An arginine dominates this site. It sits on a helix of the target, a STAS domain-containing protein from Streptomyces, and offers a binder both a positive charge and a long side chain to pack against. Around it lie a tyrosine, several small or greasy residues and, further along, a glutamate and a glutamine. Everything said here about structure and binding is a likely outcome computed from a structural model, and none of it has been checked by experiment.

Target sequence: MTTSTSPGQQLPLAISADDERVIVTFHGVLYSSMALALEEQLQDPRLSGSREWLFDMGAVERIDLVCAYALLRVAGAAAAPSVRVTHANRRVERTLHHAGLHAVATFDA

Starting binder, a minibinder of 89 residues: MIVRAKIIDENGKVYTSENDEKHLGIDAKSLMKLPEDERAILIYGLTTKAIANLQIAGKMPRRAKILSGTAKADKDDNLDIIAKIKLEN

Here is the predicted structure of the unmutated complex.
Amino acid sequence: MTTSTSPGQQLPLAISADDERVIVTFHGVLYSSMALALEEQLQDPRLSGSREWLFDMGAVERIDLVCAYALLRVAGAAAAPSVRVTHANRRVERTLHHAGLHAVATFDA
Amino acid sequence: MIVRAKIIDENGKVYTSENDEKHLGIDAKSLMKLPEDERAILIYGLTTKAIANLQIAGKMPRRAKILSGTAKADKDDNLDIIAKIKLEN
């Protein structure tokens, strides 16, 4: 039996949504150890109910590659119609590109 | 390092993926020597990427939940992953 007993998980992200899109705002460092929890939190019904996702990376210093793989899988799901990444610094953008996220997401300059 | 993934769903259907993970800077032998927790996280991540590539290619049309996964190094220092999944709605 697996149950979550940690309400308000302490991942460095916040999810907000309006009628047109969902914004996932990340901050700090996304460590490899967070990858499972990250995928679980991004199962949030606000994402699956939206046709446009925005990953705001402007406050992110670094993302470990395993977390970037997690984002690739979440963004590559058949129900995700449009994904954008904004404000990624060069280090973050390079890691996301190495993971392959550019195949499913548009990166804004 | 080449990563070859064999993904098996709950009905026994097999999906295969091969990808060159040269950016990792690690070979399969070194990966298998990592502490168990670090190794498990990396195997999970590589499995996640293999599934994502299959989804992008249209070969796995539904979301997959990873149930289990194992890995081994082959003689050429590449990584073979076998993972079981459940396809979700």

The arginine is target Arg73. In the starting design, Thr48, Ile51 and Ala52 on the binder's second helix packed against it, as did Ile66 on the third strand, while the backbone of binder Ala64 hydrogen-bonded to it. Elsewhere on that helix, Ile41 lay against target Ser32 and Val66, Tyr44 met Leu36 and Glu39, Lys49 covered Tyr69, and Ile56 reached Val104. Glu21 hydrogen-bonded to target Tyr69, Arg63 packed on Gln43, and the loop residues His23 and Leu24 covered His98 and Leu65. This design was the first reference. Each mutant below was compared with the reference of its time.

## Leucine 42 to methionine

The first change was on the binder's second helix, where Leu42 made only slight contact with target Val66. Leucine 42 to methionine was evaluated for its effect on predicted binding, and the call was neutral. The reference stayed as it was. Met42 touched Val66 just as lightly. The likely reason is that one flexible, nonpolar side chain had replaced another of similar size at the edge of the contact.

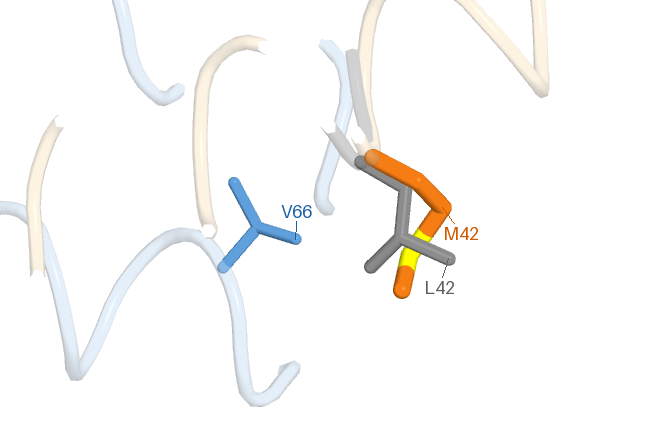
Leucine 42 to methionine beside target Val66, with the old side chain in gray, the new one in orange and the target in blue. The close-ups each come from a single predicted structure, whose polar contacts are dashed; the description keeps to bonds found in a majority of the models.

## Glycine 45 to tryptophan

Gly45, one helical turn before Lys49, lay close to target Val66 and Tyr69 but made only light contact with them. The change gave it the largest side chain available. The glycine 45 to tryptophan mutant's predicted affinity sank far below that of the reference, which was kept. No dependable placement emerged for Trp45, so there were no new contacts to read. Bulk is the probable problem: a position with no side chain, already close to the target, may have had no room for a large ring system.

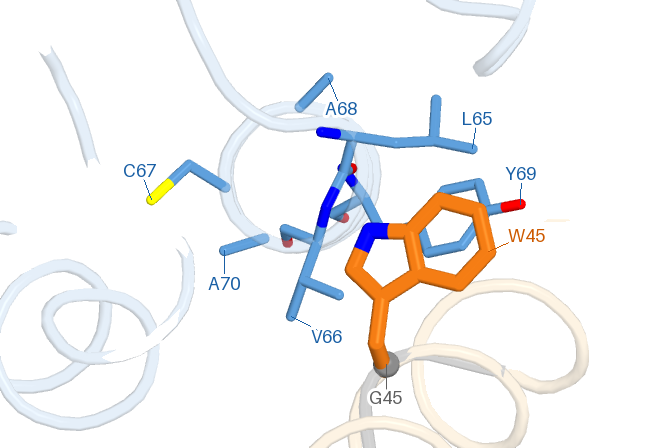
Glycine 45 to tryptophan, laid onto the earlier design's pose, near target Leu65, Val66, Cys67, Ala68, Tyr69 and Ala70.

## Alanine 52 to histidine with alanine 64 to glycine

Two changes came together. Ala52, on the second helix, packed on target Leu72 and Arg73. Ala64, on the third strand, hydrogen-bonded to Arg73 through its backbone. Given both changes, the mutant was expected to fall far short of the reference in binding the target, and it was set aside. Neither new residue could be placed with confidence. The larger, polar histidine may have fitted poorly against Leu72, but this pair cannot separate its effect from that of Gly64.

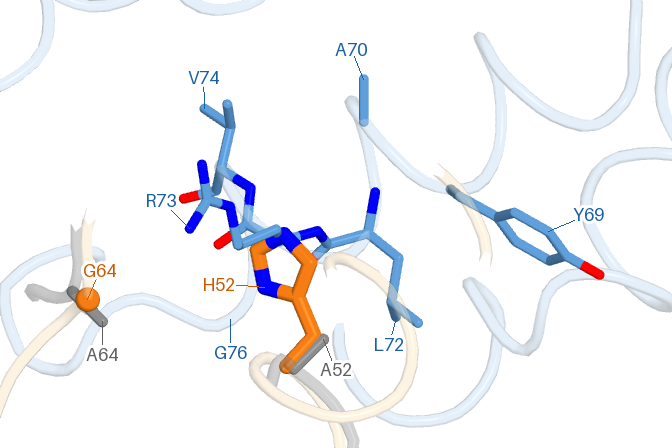
Alanine 52 to histidine and alanine 64 to glycine, laid onto the earlier design's pose, near target Tyr69, Ala70, Leu72, Arg73, Val74 and Gly76.

## Tyrosine 44 to phenylalanine

Tyr44, on the second helix, packed on target Leu36 and hydrogen-bonded to Glu39. This change removed only its hydroxyl group. With phenylalanine there, the target was predicted to be held more weakly, so the reference stood. The model gave no trustworthy position for Phe44. A plausible reason is that phenylalanine keeps the aromatic ring but cannot hydrogen-bond to Glu39 through its side chain.

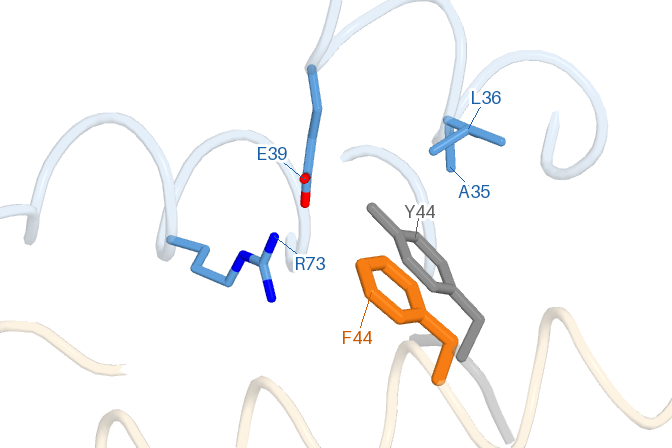
Tyrosine 44 to phenylalanine near target Ala35, Leu36, Glu39 and Arg73.

## Tyrosine 44 to tryptophan with arginine 63 to histidine

The same tyrosine was changed again, this time together with Arg63, a loop residue that packed on target Gln43. By prediction, the paired change left binding to the target unchanged, and neither substitution was carried forward. Trp44 spread over target Ala35, Leu36, Glu39, Val66 and Ala70. His63 made only slight contact with Ala77, although neighboring Arg62 now packed there, and Thr48 lost its packing on Tyr69. The broad aromatic surface of tryptophan may have made up for the missing tyrosine hydroxyl, though the histidine could have shifted the balance either way.

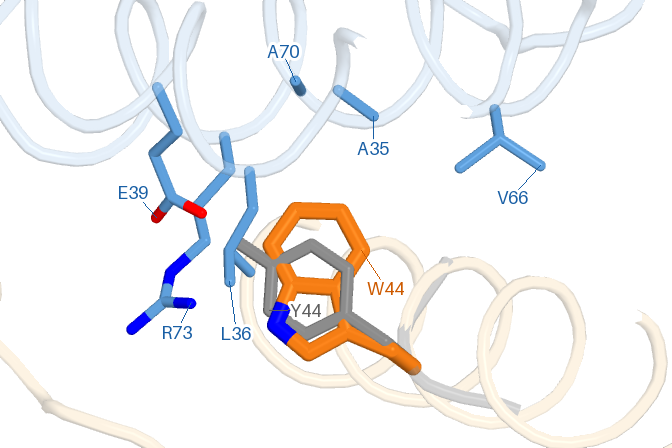
Tyrosine 44 to tryptophan near target Ala35, Leu36, Glu39, Val66, Ala70 and Arg73.

## Isoleucine 56 to phenylalanine

Near the end of the second helix, Ile56 packed on target Val104. Isoleucine 56 to phenylalanine — predicted call: worse. The reference was unchanged. Phe56 had no settled position in the model. Its flat ring is larger than the branched isoleucine side chain and may not have fitted the space beside Val104.

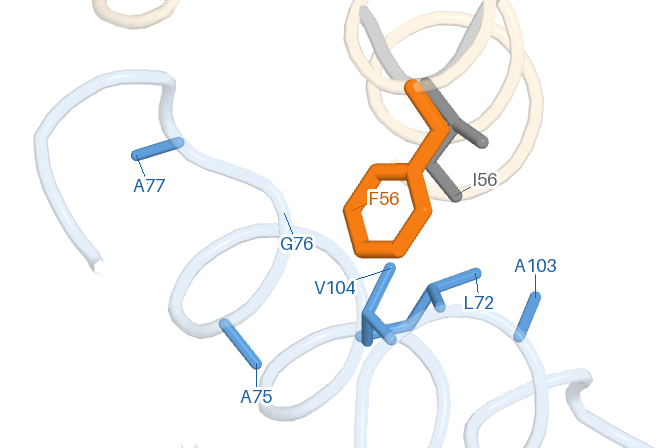
Isoleucine 56 to phenylalanine, laid onto the earlier design's pose, near target Leu72, Ala75, Gly76, Ala77, Ala103 and Val104.

## Threonine 48 to serine with arginine 63 to tyrosine

Thr48 packed on target Tyr69 and Arg73 from the second helix, and Arg63 packed on Gln43 from the loop. Both were changed at once. The pair was evaluated for its effect on predicted binding, and the call was strongly favorable. This mutant became the new reference, with Ser48 and Tyr63 in place. Ser48 hydrogen-bonded to Arg73, while Tyr63 hydrogen-bonded to Glu39 and Gln43 and packed on Gln43 and Arg73. Tyrosine combines an aromatic face with a polar hydroxyl, which plausibly suited this mixed patch, but the gain belongs to the pair and cannot be divided between them.

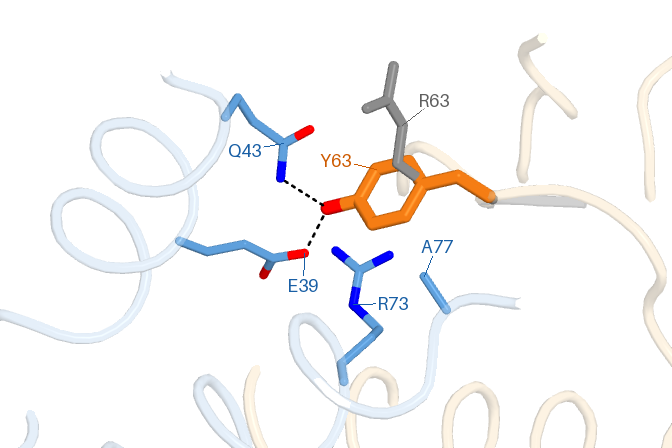
Arginine 63 to tyrosine near target Glu39, Gln43, Arg73 and Ala77.

## Glutamate 21 to asparagine

Glu21, on the binder's second strand, hydrogen-bonded to target Tyr69. The change kept a polar side chain but made it shorter and uncharged. The glutamate 21 to asparagine mutant's predicted affinity rose above that of the reference, and Asn21 was carried forward. It still hydrogen-bonded to Tyr69. Elsewhere, the side chain of Lys49 gained a hydrogen bond to the backbone of target Ala99, and Tyr63 packed on Ala77. Those added contacts may account for the gain, since the bond at position 21 itself was retained.

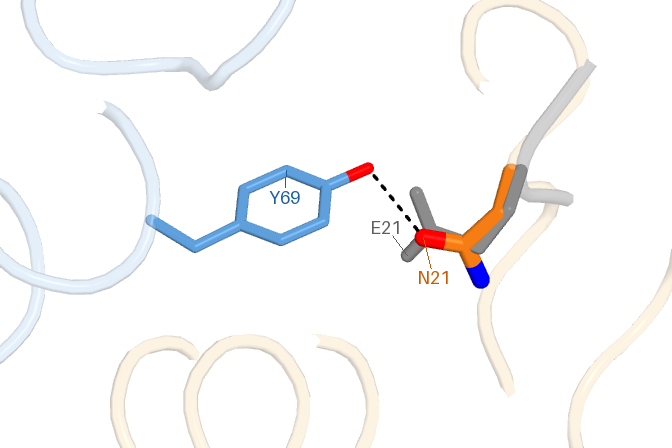
Glutamate 21 to asparagine beside target Tyr69.

## Glutamine 55 to leucine with tyrosine 63 to methionine

In the current reference, the side chain of Gln55 hydrogen-bonded to the backbone of target Arg73 and packed on Ala77. Tyr63 hydrogen-bonded to Glu39 and Arg73 and packed on both of them as well as on Gln43 and Ala77. Given both changes, the mutant was expected to fall far short of the reference, which remained in place. Leu55 kept only the packing on Ala77. Met63 packed on Arg73, Val74 and Ala77, and Lys49 lost its contacts with Leu72 and Ala99. Both new side chains are nonpolar, so the loss of hydrogen bonds is a reasonable explanation, with the two shares unknown.

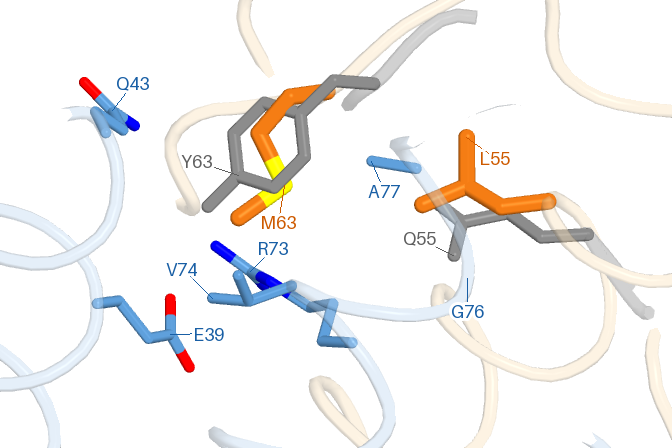
Glutamine 55 to leucine and tyrosine 63 to methionine near target Glu39, Gln43, Arg73, Val74, Gly76 and Ala77.

## Leucine 24 to valine with tyrosine 44 to leucine

Leu24, in a loop, packed on target Leu65. Tyr44 packed on Ala35 and Leu36 and hydrogen-bonded to Glu39. With both changed, the target was predicted to be held more weakly, and the reference was kept. Val24 made only slight contact with Leu65, and Leu44 retained packing on Leu36 alone. The result fits a loss of nonpolar reach at 24 and of the polar aromatic ring at 44, but does not show which mattered more.

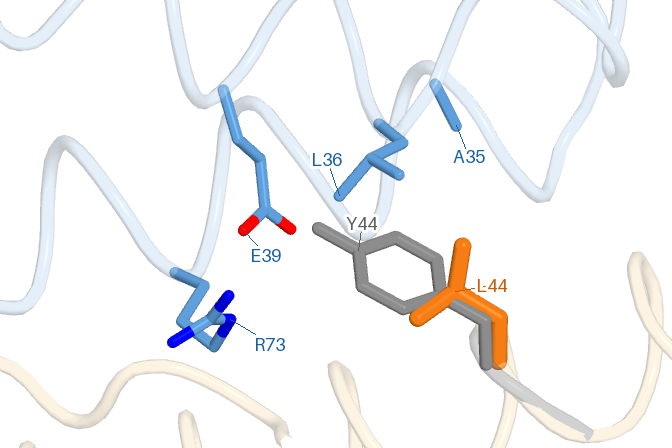
Tyrosine 44 to leucine near target Ala35, Leu36, Glu39 and Arg73.

## Tyrosine 44 to phenylalanine with alanine 52 to valine

Tyr44 had the same contacts as before, and Ala52 packed on target Leu72 and Arg73. The pair of changes strongly weakened predicted binding to the target, so neither was kept. The model placed neither Phe44 nor Val52 with confidence. Phenylalanine had already been predicted to do harm alone in the earlier background. Valine's extra bulk may have added to that, although no mutant tested it by itself.

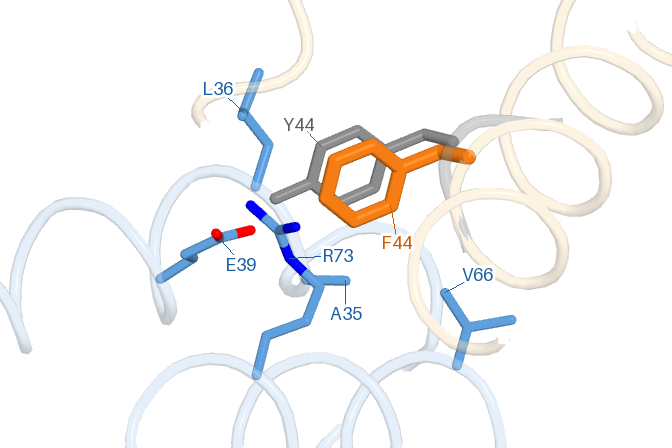
Tyrosine 44 to phenylalanine near target Ala35, Leu36, Glu39, Val66 and Arg73.

## Asparagine 21 to glutamate with glutamate 88 to leucine

This mutant restored the original glutamate at position 21, where Asn21 hydrogen-bonded to target Tyr69. It also changed Glu88, a loop residue near the end of the chain with no lasting contact with the target. The paired change — predicted call: better. Glu21 and Leu88 both entered the reference. Glu21 hydrogen-bonded to Tyr69 and also packed on it, Ser48 packed on Tyr69 and Arg73, and Tyr63 hydrogen-bonded to Gln43. Some packing on Leu72 and Arg73 was lost. Leu88 still made no lasting contact, so the contacts do not reveal its part in the gain.

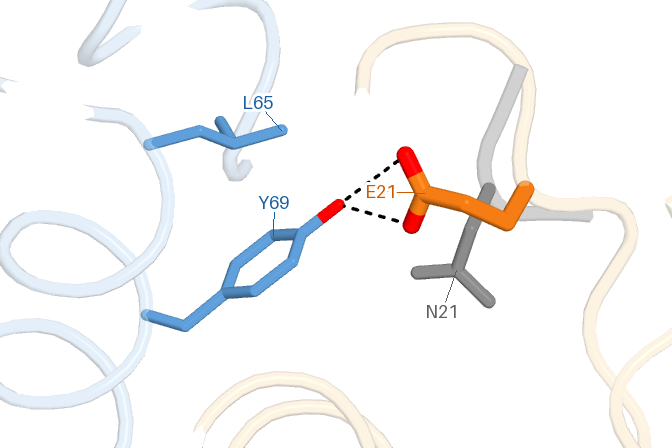
Asparagine 21 to glutamate near target Leu65 and Tyr69.

## Asparagine 53 to aspartate

Asn53, on the second helix, had no steady contact with the target. The change swapped its neutral amide for a negative charge. Asparagine 53 to aspartate was evaluated for its effect on predicted binding, and the call was strongly unfavorable. The reference held. Asp53 lightly touched target Leu72. Packing by Lys49, Ile56 and Tyr63 increased, while Glu21 and Ser48 lost packing on Tyr69 and Tyr44 lost a hydrogen bond to Arg73. A charge beside a nonpolar leucine may be unwelcome, but these mixed contacts do not explain so large a drop.

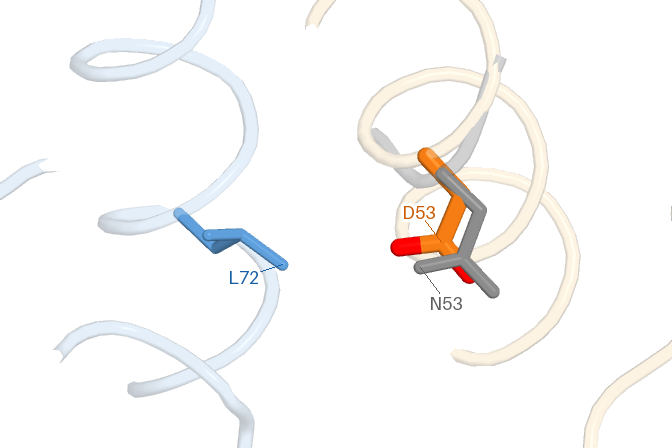
Asparagine 53 to aspartate beside target Leu72.

## Lysine 49 to aspartate with glutamine 55 to leucine

Lys49 packed on target Tyr69, and its side chain hydrogen-bonded to the backbone of Ala99. Gln55 used its side chain to hydrogen-bond to the backbone of Arg73 and packed on Gly76 and Ala77. The double mutant's predicted affinity sank far below that of the reference, and both original residues stayed. Neither replacement had a reliable position. Aspartate is shorter than lysine and opposite in charge, while leucine cannot hydrogen-bond through its side chain. Either could have contributed.

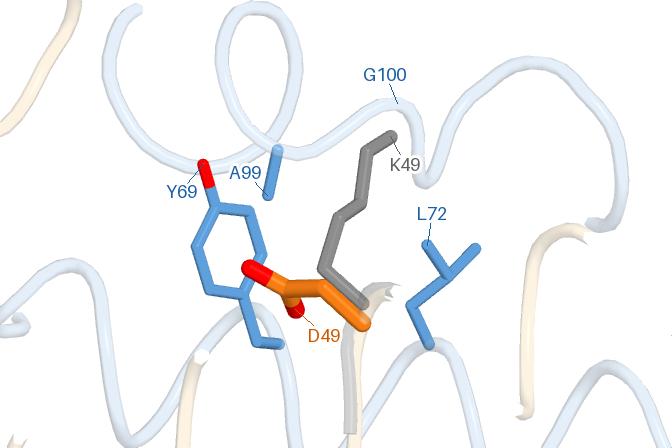
Lysine 49 to aspartate, laid onto the earlier design's pose, near target Tyr69, Leu72, Ala99 and Gly100.

## Alanine 52 to glycine

Ala52 was changed alone here, losing the methyl group that packed on target Leu72 and Arg73. Given alanine 52 to glycine, the mutant was expected to fall far short of the reference, so alanine remained. Gly52 barely met either target residue. His23 gained a hydrogen bond to Tyr69, and Ile56 and Tyr63 gained packing, but Glu21, Ile41 and Tyr44 each lost some. The missing methyl is the simplest explanation: even this small nonpolar group appeared to matter.

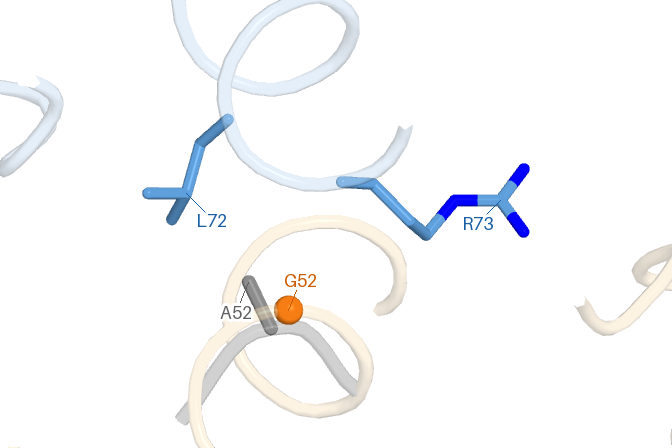
Alanine 52 to glycine near target Leu72 and Arg73.

## Isoleucine 56 to valine with tyrosine 63 to proline

Ile56 packed on target Val104. Tyr63 hydrogen-bonded to Glu39, Gln43 and Arg73 and packed on Glu39, Gln43, Val74 and Ala77. With both changed, the target was predicted to be held far more weakly, and the reference survived. Val56 touched Gly76 and Val104 only lightly, and Pro63 packed on Ala77 alone. New contacts from Tyr44 and Ser48 to Glu39 did not offset the losses. Proline has neither an aromatic ring nor a polar side chain, which probably hurt, though the shorter valine may have contributed.

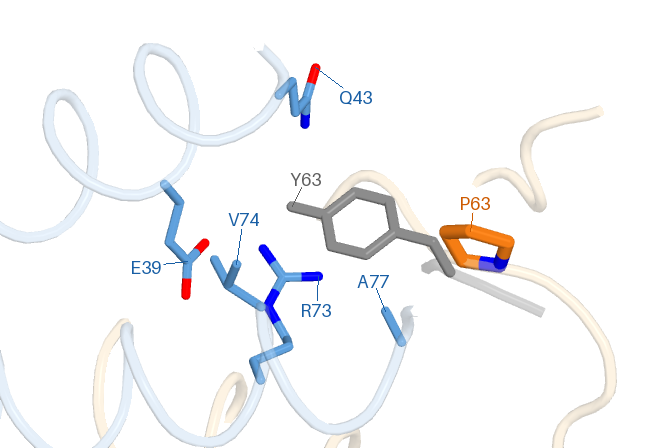
Tyrosine 63 to proline near target Glu39, Gln43, Arg73, Val74 and Ala77.

## The best design

The last reference was the best design overall, with a predicted advantage over the starting binder that was large. It differed from the start by threonine 48 to serine, arginine 63 to tyrosine and glutamate 88 to leucine.

Final binder sequence: MIVRAKIIDENGKVYTSENDEKHLGIDAKSLMKLPEDERAILIYGLTSKAIANLQIAGKMPRYAKILSGTAKADKDDNLDIIAKIKLLN

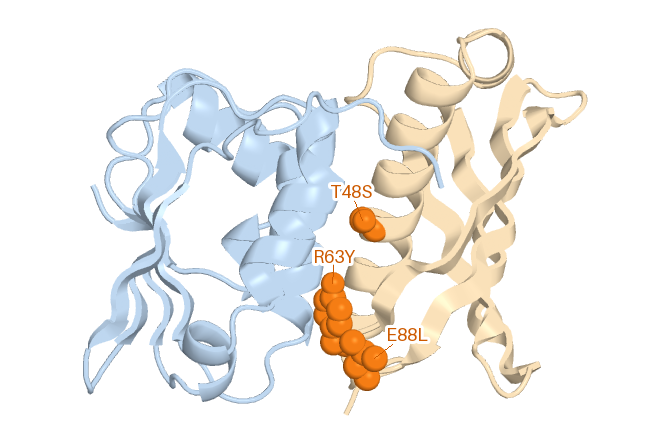
The whole final complex, with the target in pale blue, the binder in pale orange and the side chains that differ from the start as orange spheres.

## What this target wants from a binder

The predictions favor a binder that surrounds target Arg73 with close packing and hydrogen bonds. Binder position 52 sits at the center of this and calls for alanine: glycine alone was predicted to be much worse, and histidine and valine appeared only in failing pairs. Serine at 48 and tyrosine at 63 are favored together. At 63, methionine and proline also coincided with large predicted losses, each alongside another change.

Position 44 favors an aromatic side chain that can also meet Glu39. Tyrosine served well, phenylalanine alone was worse, and tryptophan held level in a pair. Position 56 favors isoleucine, since phenylalanine was worse and valine failed in company. Lysine at 49 and glutamine at 55 are best kept for their hydrogen bonds to the target's backbone, although neither was tested alone.

Position 21 needs a polar group for Tyr69. Asparagine and glutamate each appeared in an improved design, so the choice between them is open. Leucine at 24 is a cautious preference, and position 42 tolerates methionine.

What to avoid is bulk at 45 and a negative charge at 53, and probably one at 49 as well. Leucine at 88 came with a gain that its contacts do not explain, so it deserves a test of its own.